Interviewer: How does a nanobody grip a surface that mixes acidic side chains, polar amides and greasy leucines? That is the problem on this DUF1289 domain-containing protein from Pseudomonas.

Target: MNRIKTPCIGLCSTVYGDAVCRGCKRYDDEIIAWNGYDEARKGAVMQRLDGWLAQAMRDRCEVVDVERLLAGAKVLGVHGGSRAFVHHCAYEVIRRGARVITALEDYGIRLLPAVASLPLDELRDLLDQAVFQMAVQASTA

Starting nanobody: QVQLQESGGGLVQPGGSLRLSCAASGTDVSLDFMGWYRQAPGKERELVASIQSSGRIYYAESVEGRFTISRDNVKNTLYLQMNSLKPEDTAMYYCRDLVSNSWGQGTQVTVSS

Here is the predicted structure of the unmutated complex.
């Protein structure tokens, strides 16, 4: 079993009192406790994050080639790319490569018509905001 | 059930100005990712400008320096100020909530002498 790596991207907005990190979208208590979690608990957090990203990607973009995705993620230096969390991996490819990728299909990701004219950095920000809104909504339920 | 209603389109001479409005309900424009799109006859719908919840703004290269996107949080309304209009700006203009993927009905802008 591959060990699950932290989804942290270096944005620590929870230090300002936010219940949800704007960078990695984990709850504050999950960030604090992360290094003490076993692999099952880390997996549950990552599955939730991947599920929110799948929902945010609906009608916008889709993973069409997992092998290209994983290969591209390595080229871009994406930390922790995994078959188990393909939507998180796709989001990290978009986030890290937004200003350098010219053909997203080379990374196994297809743009759908709803976002075809959107620059990749705008798509990155759109997906980020959609997931953050889901996380905030879930944190207050 | 985001609902968006555009207004302010019309016929204008080259070099003229128009201000488009998009009244929103079912969302808070100040906390959302909003945009203006346009579709000219025989062309695909294209992004013109967007404004994120943070206030970050994007303009298509073809309109940068001439168009200004803004919002009024009290009226919950998105605006597009269009200056120095050209015949190639002729299109149906649409307001969009990018997060909910909701569209308005559109307002026609026609630039001709």
């Amino acid at each position: 079993m591959n060990r699950i790596k932290t989804p942290c991207i270096g944005l620590c907005s929870t230090v300002y009192g936010d219940a949800v990190c704007r960078g990695c979208k984990r709850y504050d208590d999950e960030i604090i406790a992360w290094n003490g979690y076993d692999e099952a608990r880390k997996g549950a957090v990552m599955q939730r994050l991947d599920g929110w990203l799948a929902q945010a990607m609906r009608d916008r973009c889709e993973v069409v080639d997992v092998e290209r995705l994983l290969a591209g993620a390595k080229v871009l230096g994406v930390h922790g790319g995994s078959r188990a969390f393909v939507h998180h991996c796709a989001y990290e490819v978009i986030r890290r490569g937004a200003r350098v990728i010219t053909a997203l299909e080379d990374y196994g990701i297809r743009l759908l018509p709803a976002v075809a004219s959107l620059p990749l950095d705008e798509l990155r920000d759109l997906l980020d905001q959609a997931v953050f809104q889901m996380a905030v909504q879930a944190s207050t339920a | 059930q985001v609902q968006l209603q555009e207004s302010g389109g019309g016929l204008v001479q080259p070099g003229g100005s128009l201000r488009l409005s998009c009244a929103a309900s079912g969302t808070d424009v100040s906390l959302d990712f909003m945009g203006w799109y346009r579709q000219a006859p025989g062309k695909e719908r294209e992004l013109v400008a967007s404004i994120q919840s943070s206030g970050r703004i994007y303009y298509a290269e073809s309109v940068e320096g001439r168009f200004t996107i803004s919002r009024d949080n009290v009226k919950n309304t998105l605006y597009l100020q269009m200056n120095s209009l050209k015949p190639e700006d002729t299109a149906m203009y649409y307001c969009r909530d990018l997060v909910s993927n909701s569209w308005g009905q559109g307002t026609q802008v026609t630039v001709s002498s």

Designer: Buried polar groups need partners to replace water, while leucines need nonpolar cover. The structures here are predictions, and every verdict on binding is calculated from them, not measured. Numbering runs sequentially along each chain, not by an antibody scheme.

Interviewer: The nanobody's Asp28, in CDR1, has no steady contact. Does isoleucine in place of Asp28 bring stronger binding?

Designer: Yes, stronger binding is predicted, making this the current lead. Ile28 only grazes the target's Gln133, but the pose shifts. Binder residues Thr27 and Val29 reach the target's Gln133, Gln137 and Phe132, while hydrogen bonds to its Gln129 and Glu122 disappear. The benefit may come from that repositioning.

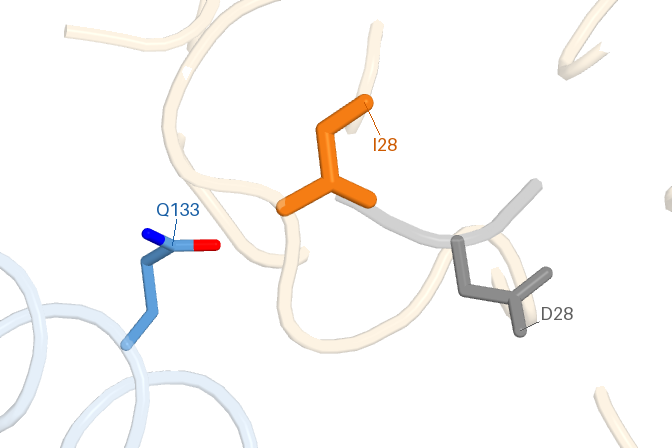
Isoleucine in place of Asp28 near Gln133, with the old binder laid onto the new pose, the old side chain gray, the new orange and target residues blue. Each close-up shows one of several predicted models, with close polar atoms joined by dashes; the text follows the consensus of the predictions, so the two can differ.

Interviewer: Next come tyrosine in place of Phe33, serine in place of Gln52, phenylalanine in place of Tyr58 and threonine in place of Ser100. Phe33 lies against the target's Leu118, Glu122, Asp125 and Leu126, Gln52 against Leu118 and Ser100 against Gln133; Tyr58 has no steady partner. Is binding more or less avid?

Designer: More avid, by prediction, so this becomes the current lead. Tyr33 keeps the ring's contacts and adds hydrogen bonds to Asp125 and the Glu122 backbone. Ser52 bonds to Glu122, Phe58 meets Ser117, and Thr100 stays on Gln133. Ile28 now rests on the target's Gln133 and Val136, though Thr27 and Val29 lose their contacts. Pairing the acids probably helps, but no replacement can take sole credit.

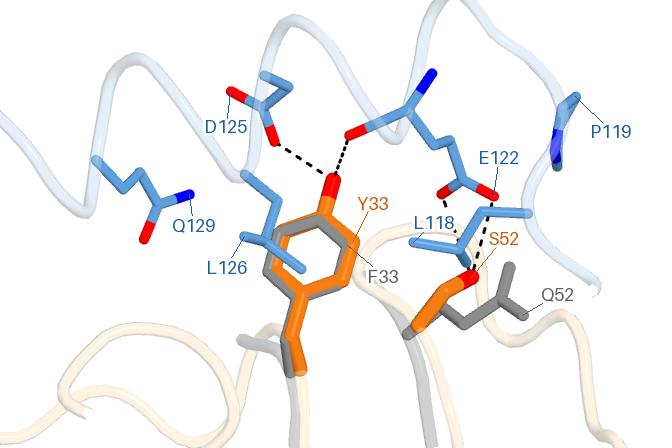
Tyrosine in place of Phe33 and serine in place of Gln52, with target Leu118, Glu122, Asp125 and Leu126.

Interviewer: Consider valine in place of Ser30, alanine in place of Tyr33, tyrosine in place of Phe58 and arginine in place of Thr100. Ser30 brushes the target's Gln129, and the others hold the contacts just described. A better binder or a worse one?

Designer: A far worse one, as modelled, with no reliable pose. Alanine can supply neither ring nor hydroxyl, which makes it a suspect among the four.

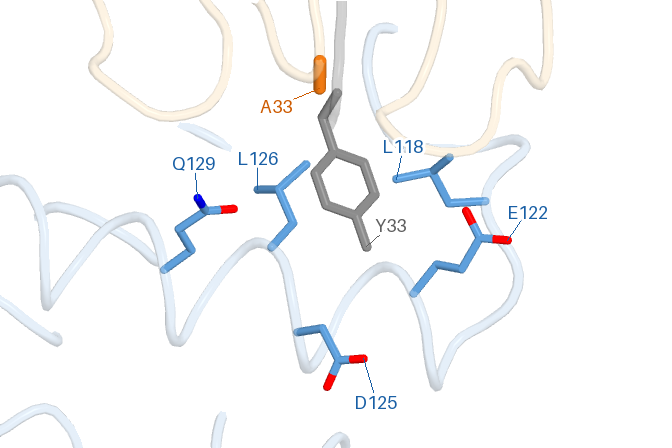
Alanine in place of Tyr33, with target Leu118, Glu122, Asp125 and Leu126.

Interviewer: Take histidine in place of Ile28, asparagine in place of Tyr33, serine in place of Arg56, which lies on the target's Pro119, and asparagine in place of Phe58. Is this a stronger binder?

Designer: No, it is predicted to be much weaker. Asn33 touches only Leu126, while His28 and Ser56 merely skim their partners. New contacts with the target's Pro113 and Asp59 apparently cannot offset the lost coverage.

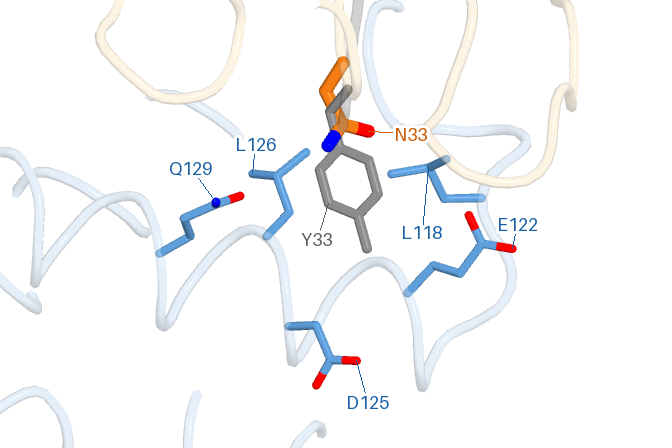
Asparagine in place of Tyr33, with target Glu122, Asp125 and Leu126.

Interviewer: The binder's Asp32 hydrogen-bonds to Gln129, which Ser30 brushes. Do threonine in place of Ser30, histidine in place of Asp32 and histidine in place of Arg56, on Pro119, weaken or strengthen binding?

Designer: Neither; computed binding is about steady, and the current lead stays. Each new residue keeps its predecessor's contact, suggesting that the charges at 32 and 56 are dispensable.

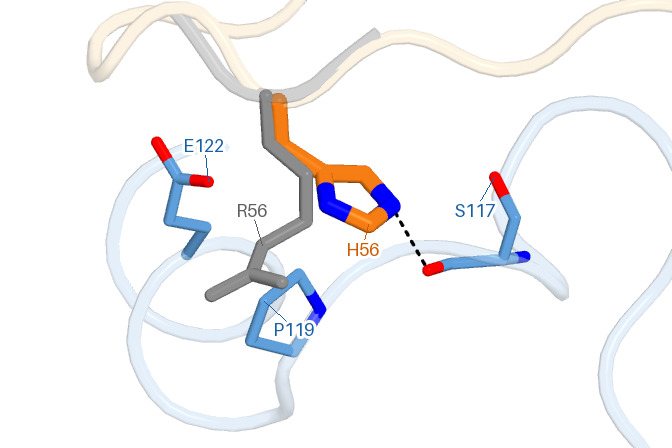
Histidine in place of Arg56, with target Ser117, Pro119 and Glu122.

Interviewer: In CDR2, Ser54 bonds to the target's Glu122 through side chain and backbone; in CDR3, Leu98's backbone bonds to the target's Arg60. Do lysine in place of Ile28, glycine in place of Ser54, tryptophan in place of Phe58 and glutamine in place of Leu98 bring stronger binding?

Designer: No, predicted binding weakens sharply. Lys28 leaves Gln133 and Val136, and Gly54 retains only the backbone bond, while Trp58 and Gln98 preserve the old contacts. Either loss could matter.

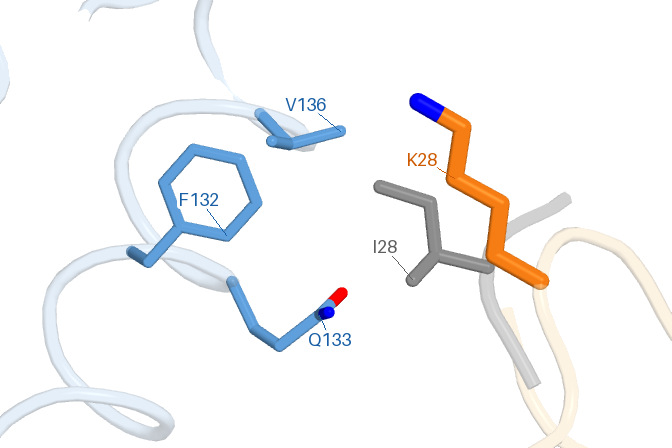
Lysine in place of Ile28, with target Phe132, Gln133 and Val136.

Interviewer: What about just asparagine in place of Ser52, which bonds to the target's Glu122? More or less avid?

Designer: Much less avid, in the prediction. Asn52 still bonds to Glu122 and presses against it, but Ser54's backbone bond and Phe58's contact vanish, and the binder's Asp32 nears the like-charged Asp125. In this arrangement, the extra bulk seems to displace neighbors.

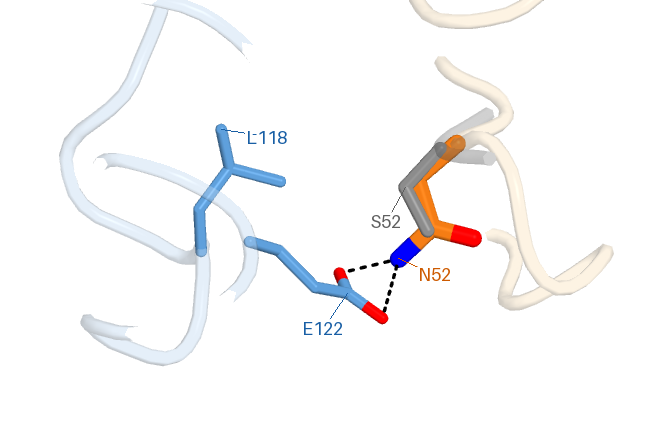
Asparagine in place of Ser52, with target Leu118 and Glu122.

Interviewer: Now arginine in place of Tyr33, arginine in place of Ser52 and phenylalanine in place of Leu98. The first two positions face the target's acids, the third its Arg60. Better or worse?

Designer: Far worse by computation, and no dependable pose emerges. Positive charge near acids sounds attractive, but long arginines may not fit these spots.

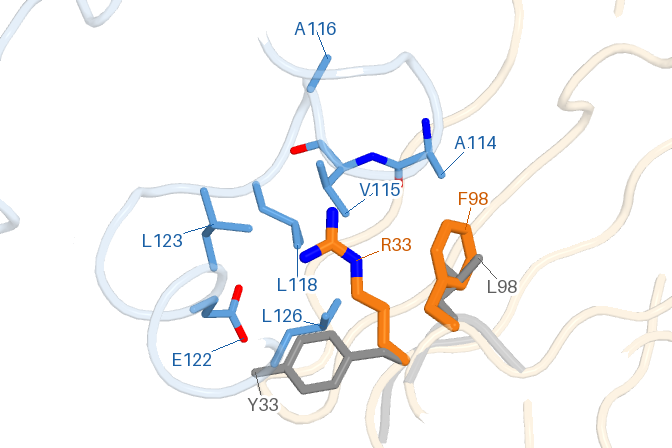
Arginine in place of Tyr33 and phenylalanine in place of Leu98, laid onto the earlier pose, with target Leu118, Glu122 and Leu126.

Interviewer: The binder's Val99 sits on Gln129 and Ala130, its backbone bonded to the target's Arg60. With lysine in place of Tyr33, leucine in place of Phe58 and proline in place of Val99, is the binder stronger?

Designer: No, it is expected to be far weaker, and its placement is uncertain. Two aromatic rings go and proline constrains the backbone; any of these could contribute.

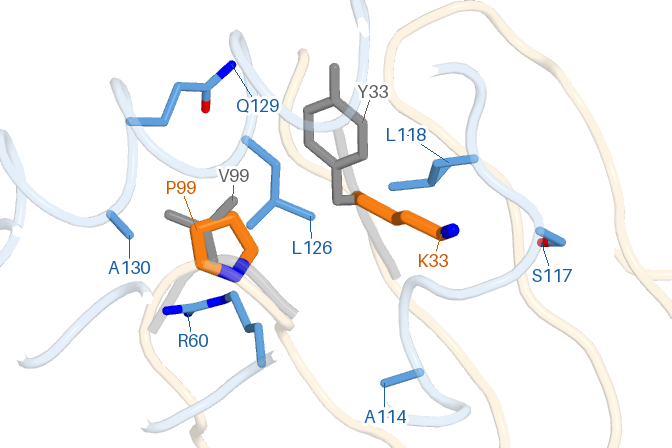
Lysine in place of Tyr33 and proline in place of Val99, laid onto the earlier pose, with target Arg60, Leu126, Gln129 and Ala130.

Interviewer: The binder's Asn101 grazes the target's Asp59 and Arg60. Do tryptophan in place of Tyr33, proline in place of Ser52, serine in place of Val99 and glycine in place of Asn101 weaken or strengthen binding?

Designer: They greatly weaken modelled binding, leaving no trustworthy pose to inspect. Removing two hydroxyls that serve Glu122 is a plausible cause.

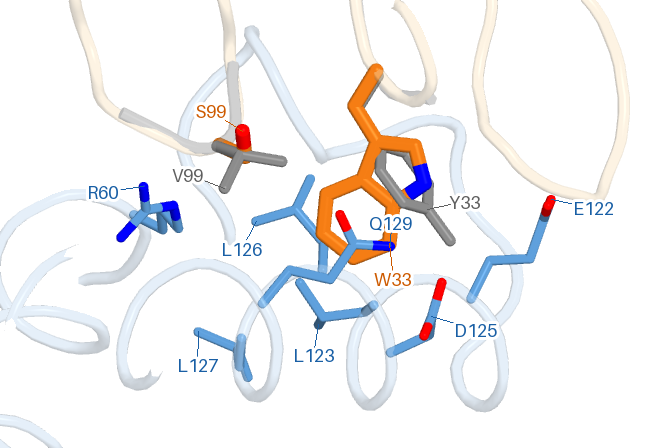
Tryptophan in place of Tyr33 and serine in place of Val99, laid onto the earlier pose, with target Arg60, Glu122, Asp125 and Leu126.

Interviewer: Do tyrosine in place of Ser30, histidine in place of Ser54 and glutamine in place of Phe58, at the target's Gln129, Glu122 and Ser117 respectively, bring stronger binding?

Designer: No, predicted binding falls steeply. Tyr30 skims Gln133 and Gln58 bonds to Ser117, but His54 touches Glu122 without either hydrogen bond. Tyr33 also loses its bond to Asp125, so the acids are probably left short of partners.

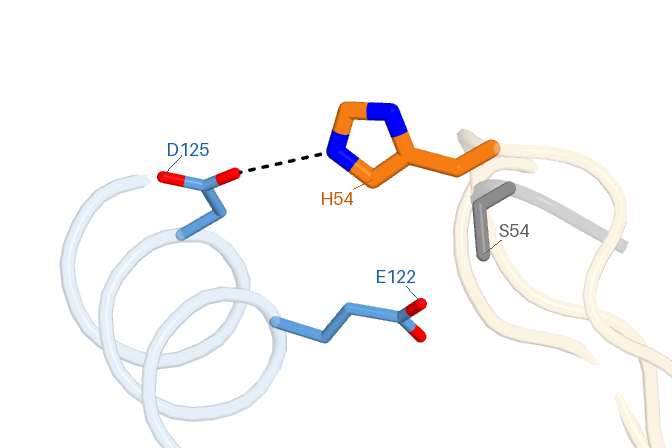
Histidine in place of Ser54, with target Glu122 and Asp125.

Interviewer: Suppose isoleucine in place of Tyr33 and glycine in place of Ser52, both at the target's Glu122, plus isoleucine in place of Asn101. More or less avid?

Designer: Far less avid, as computed, without a credible pose. None of these side chains can donate a hydrogen bond, which may be why.

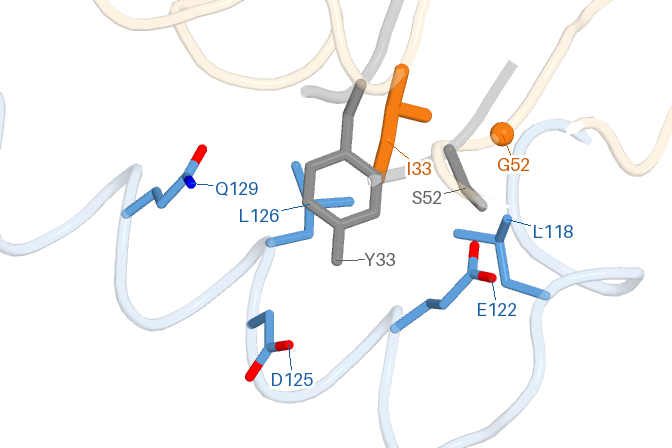
Isoleucine in place of Tyr33 and glycine in place of Ser52, with target Leu118, Glu122, Asp125 and Leu126.

Interviewer: Tyr33 spans the target's two leucines and two acids. Does tryptophan in place of Tyr33, alone, make a better or worse binder?

Designer: A much worse one, by prediction. Trp33 lies on Asp125, Leu126 and Gln129, abandoning Leu118, Glu122 and both hydrogen bonds. Ser54 loses its backbone bond too. Aromatic character evidently isn't enough; ring size and the hydroxyl likely matter.

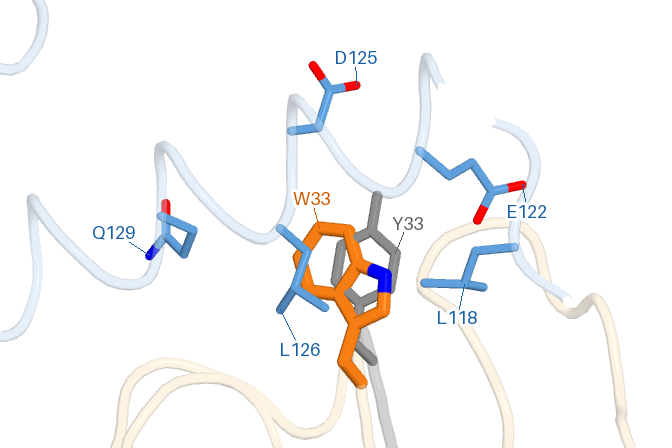
Tryptophan in place of Tyr33, with target Leu118, Glu122, Asp125, Leu126 and Gln129.

Interviewer: The binder's Val29 has no steady contact, Ser53 grazes Glu122 and Asp125, and Arg56 rests on Pro119. With tyrosine in place of Val29, arginine in place of Ser53 and histidine in place of Arg56, is binding stronger?

Designer: Yes, it is predicted to be stronger, and this becomes the current lead. Arg53 forms a salt bridge with Asp125, and its backbone bonds to Glu122. Tyr29 finds no steady partner and His56 stays on Pro119, so Arg53 is the likeliest contributor, though no design isolates it.

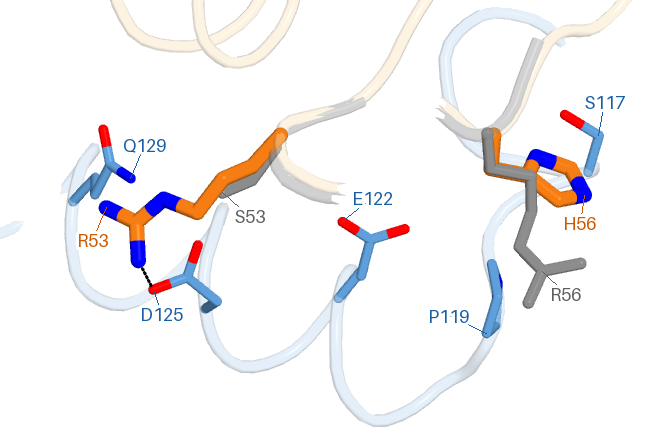
Histidine in place of Arg56 and arginine in place of Ser53, with target Pro119, Glu122 and Asp125.

Interviewer: Next are methionine in place of Tyr33, alanine in place of Ser54, tryptophan in place of Phe58 and serine in place of Leu98, whose partners include the target's acids, Ser117 and Arg60. Does binding weaken or strengthen?

Designer: It weakens severely in the model, and the pose is unresolved. Losing two hydroxyls at Glu122 is again a possible reason.

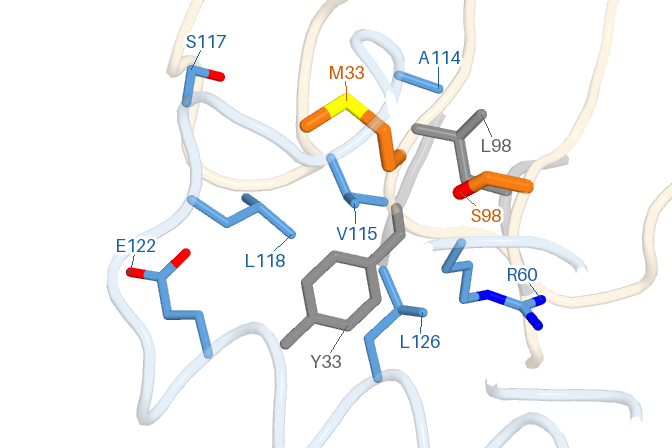
Methionine in place of Tyr33 and serine in place of Leu98, with target Arg60, Leu118, Glu122 and Leu126.

Interviewer: Does asparagine in place of Ser54, with its two bonds to the target's Glu122, bring stronger binding?

Designer: No; predicted binding roughly matches the current lead, which keeps serine. Asn54 preserves both bonds and leans on Glu122. Glycine and histidine did not preserve both, so the bonding may matter more than the exact residue.

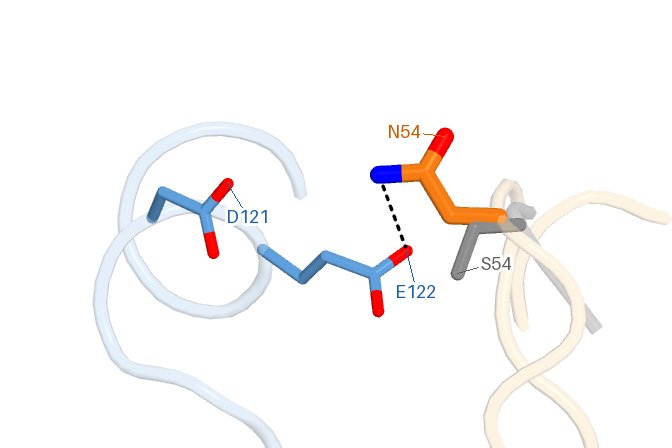
Asparagine in place of Ser54, with target Asp121 and Glu122.

Interviewer: In CDR3, Arg96 only brushes the target's Ala114. Is tryptophan in place of Arg96 more or less avid?

Designer: Less avid, as modelled. Trp96 has no steady contact, although the binder's Leu98 gains one with Leu126. The contacts don't explain the decline.

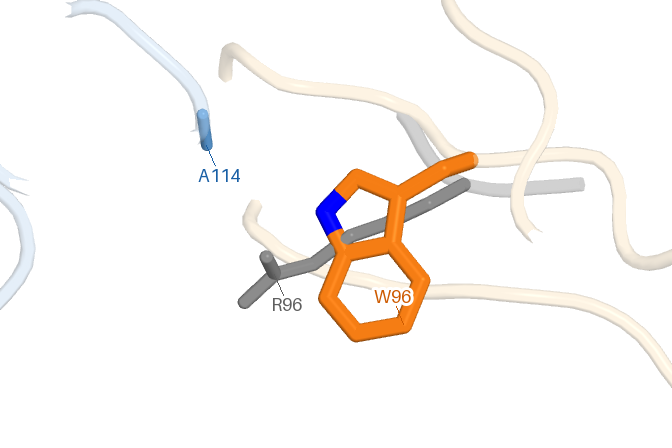
Tryptophan in place of Arg96, with target Ala114.

Interviewer: Which design is best overall, and what does this target want?

Designer: The one carrying Ile28, Tyr29, Tyr33, Ser52, Arg53, His56, Phe58 and Thr100. Its modelled interface is confident, and its predicted binding far exceeds the start's.

Final nanobody: QVQLQESGGGLVQPGGSLRLSCAASGTIYSLDYMGWYRQAPGKERELVASISRSGHIFYAESVEGRFTISRDNVKNTLYLQMNSLKPEDTAMYYCRDLVTNSWGQGTQVTVSS

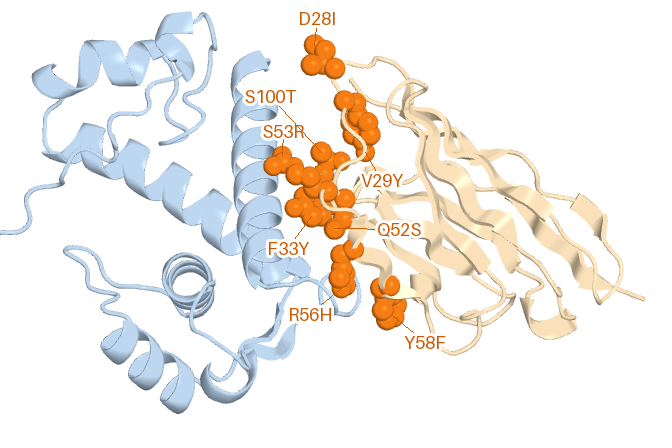
The whole final complex, target pale blue and binder pale orange, with side chains that differ from the start as orange spheres.

Designer: The predictions favor surrounding the target's Glu122 and Asp125 with hydrogen-bond donors. On the binder, that means tyrosine at 33, which also covers Leu118 and Leu126, a small serine at 52, serine or asparagine at 54, and probably arginine at 53.

Around that center, they favor isoleucine over aspartate at 28, a hydrogen-bonding residue at 32 for Gln129, and histidine or arginine at 56 against Pro119. Phe58 covers Ser117, the backbones of Leu98 and Val99 hold the target's Arg60, and Thr100 meets Gln133, though none of these is tested alone.

They argue against tryptophan at 33 or 96, asparagine at 52, and combinations that remove Tyr33 or strip hydrogen bonds from the two acids.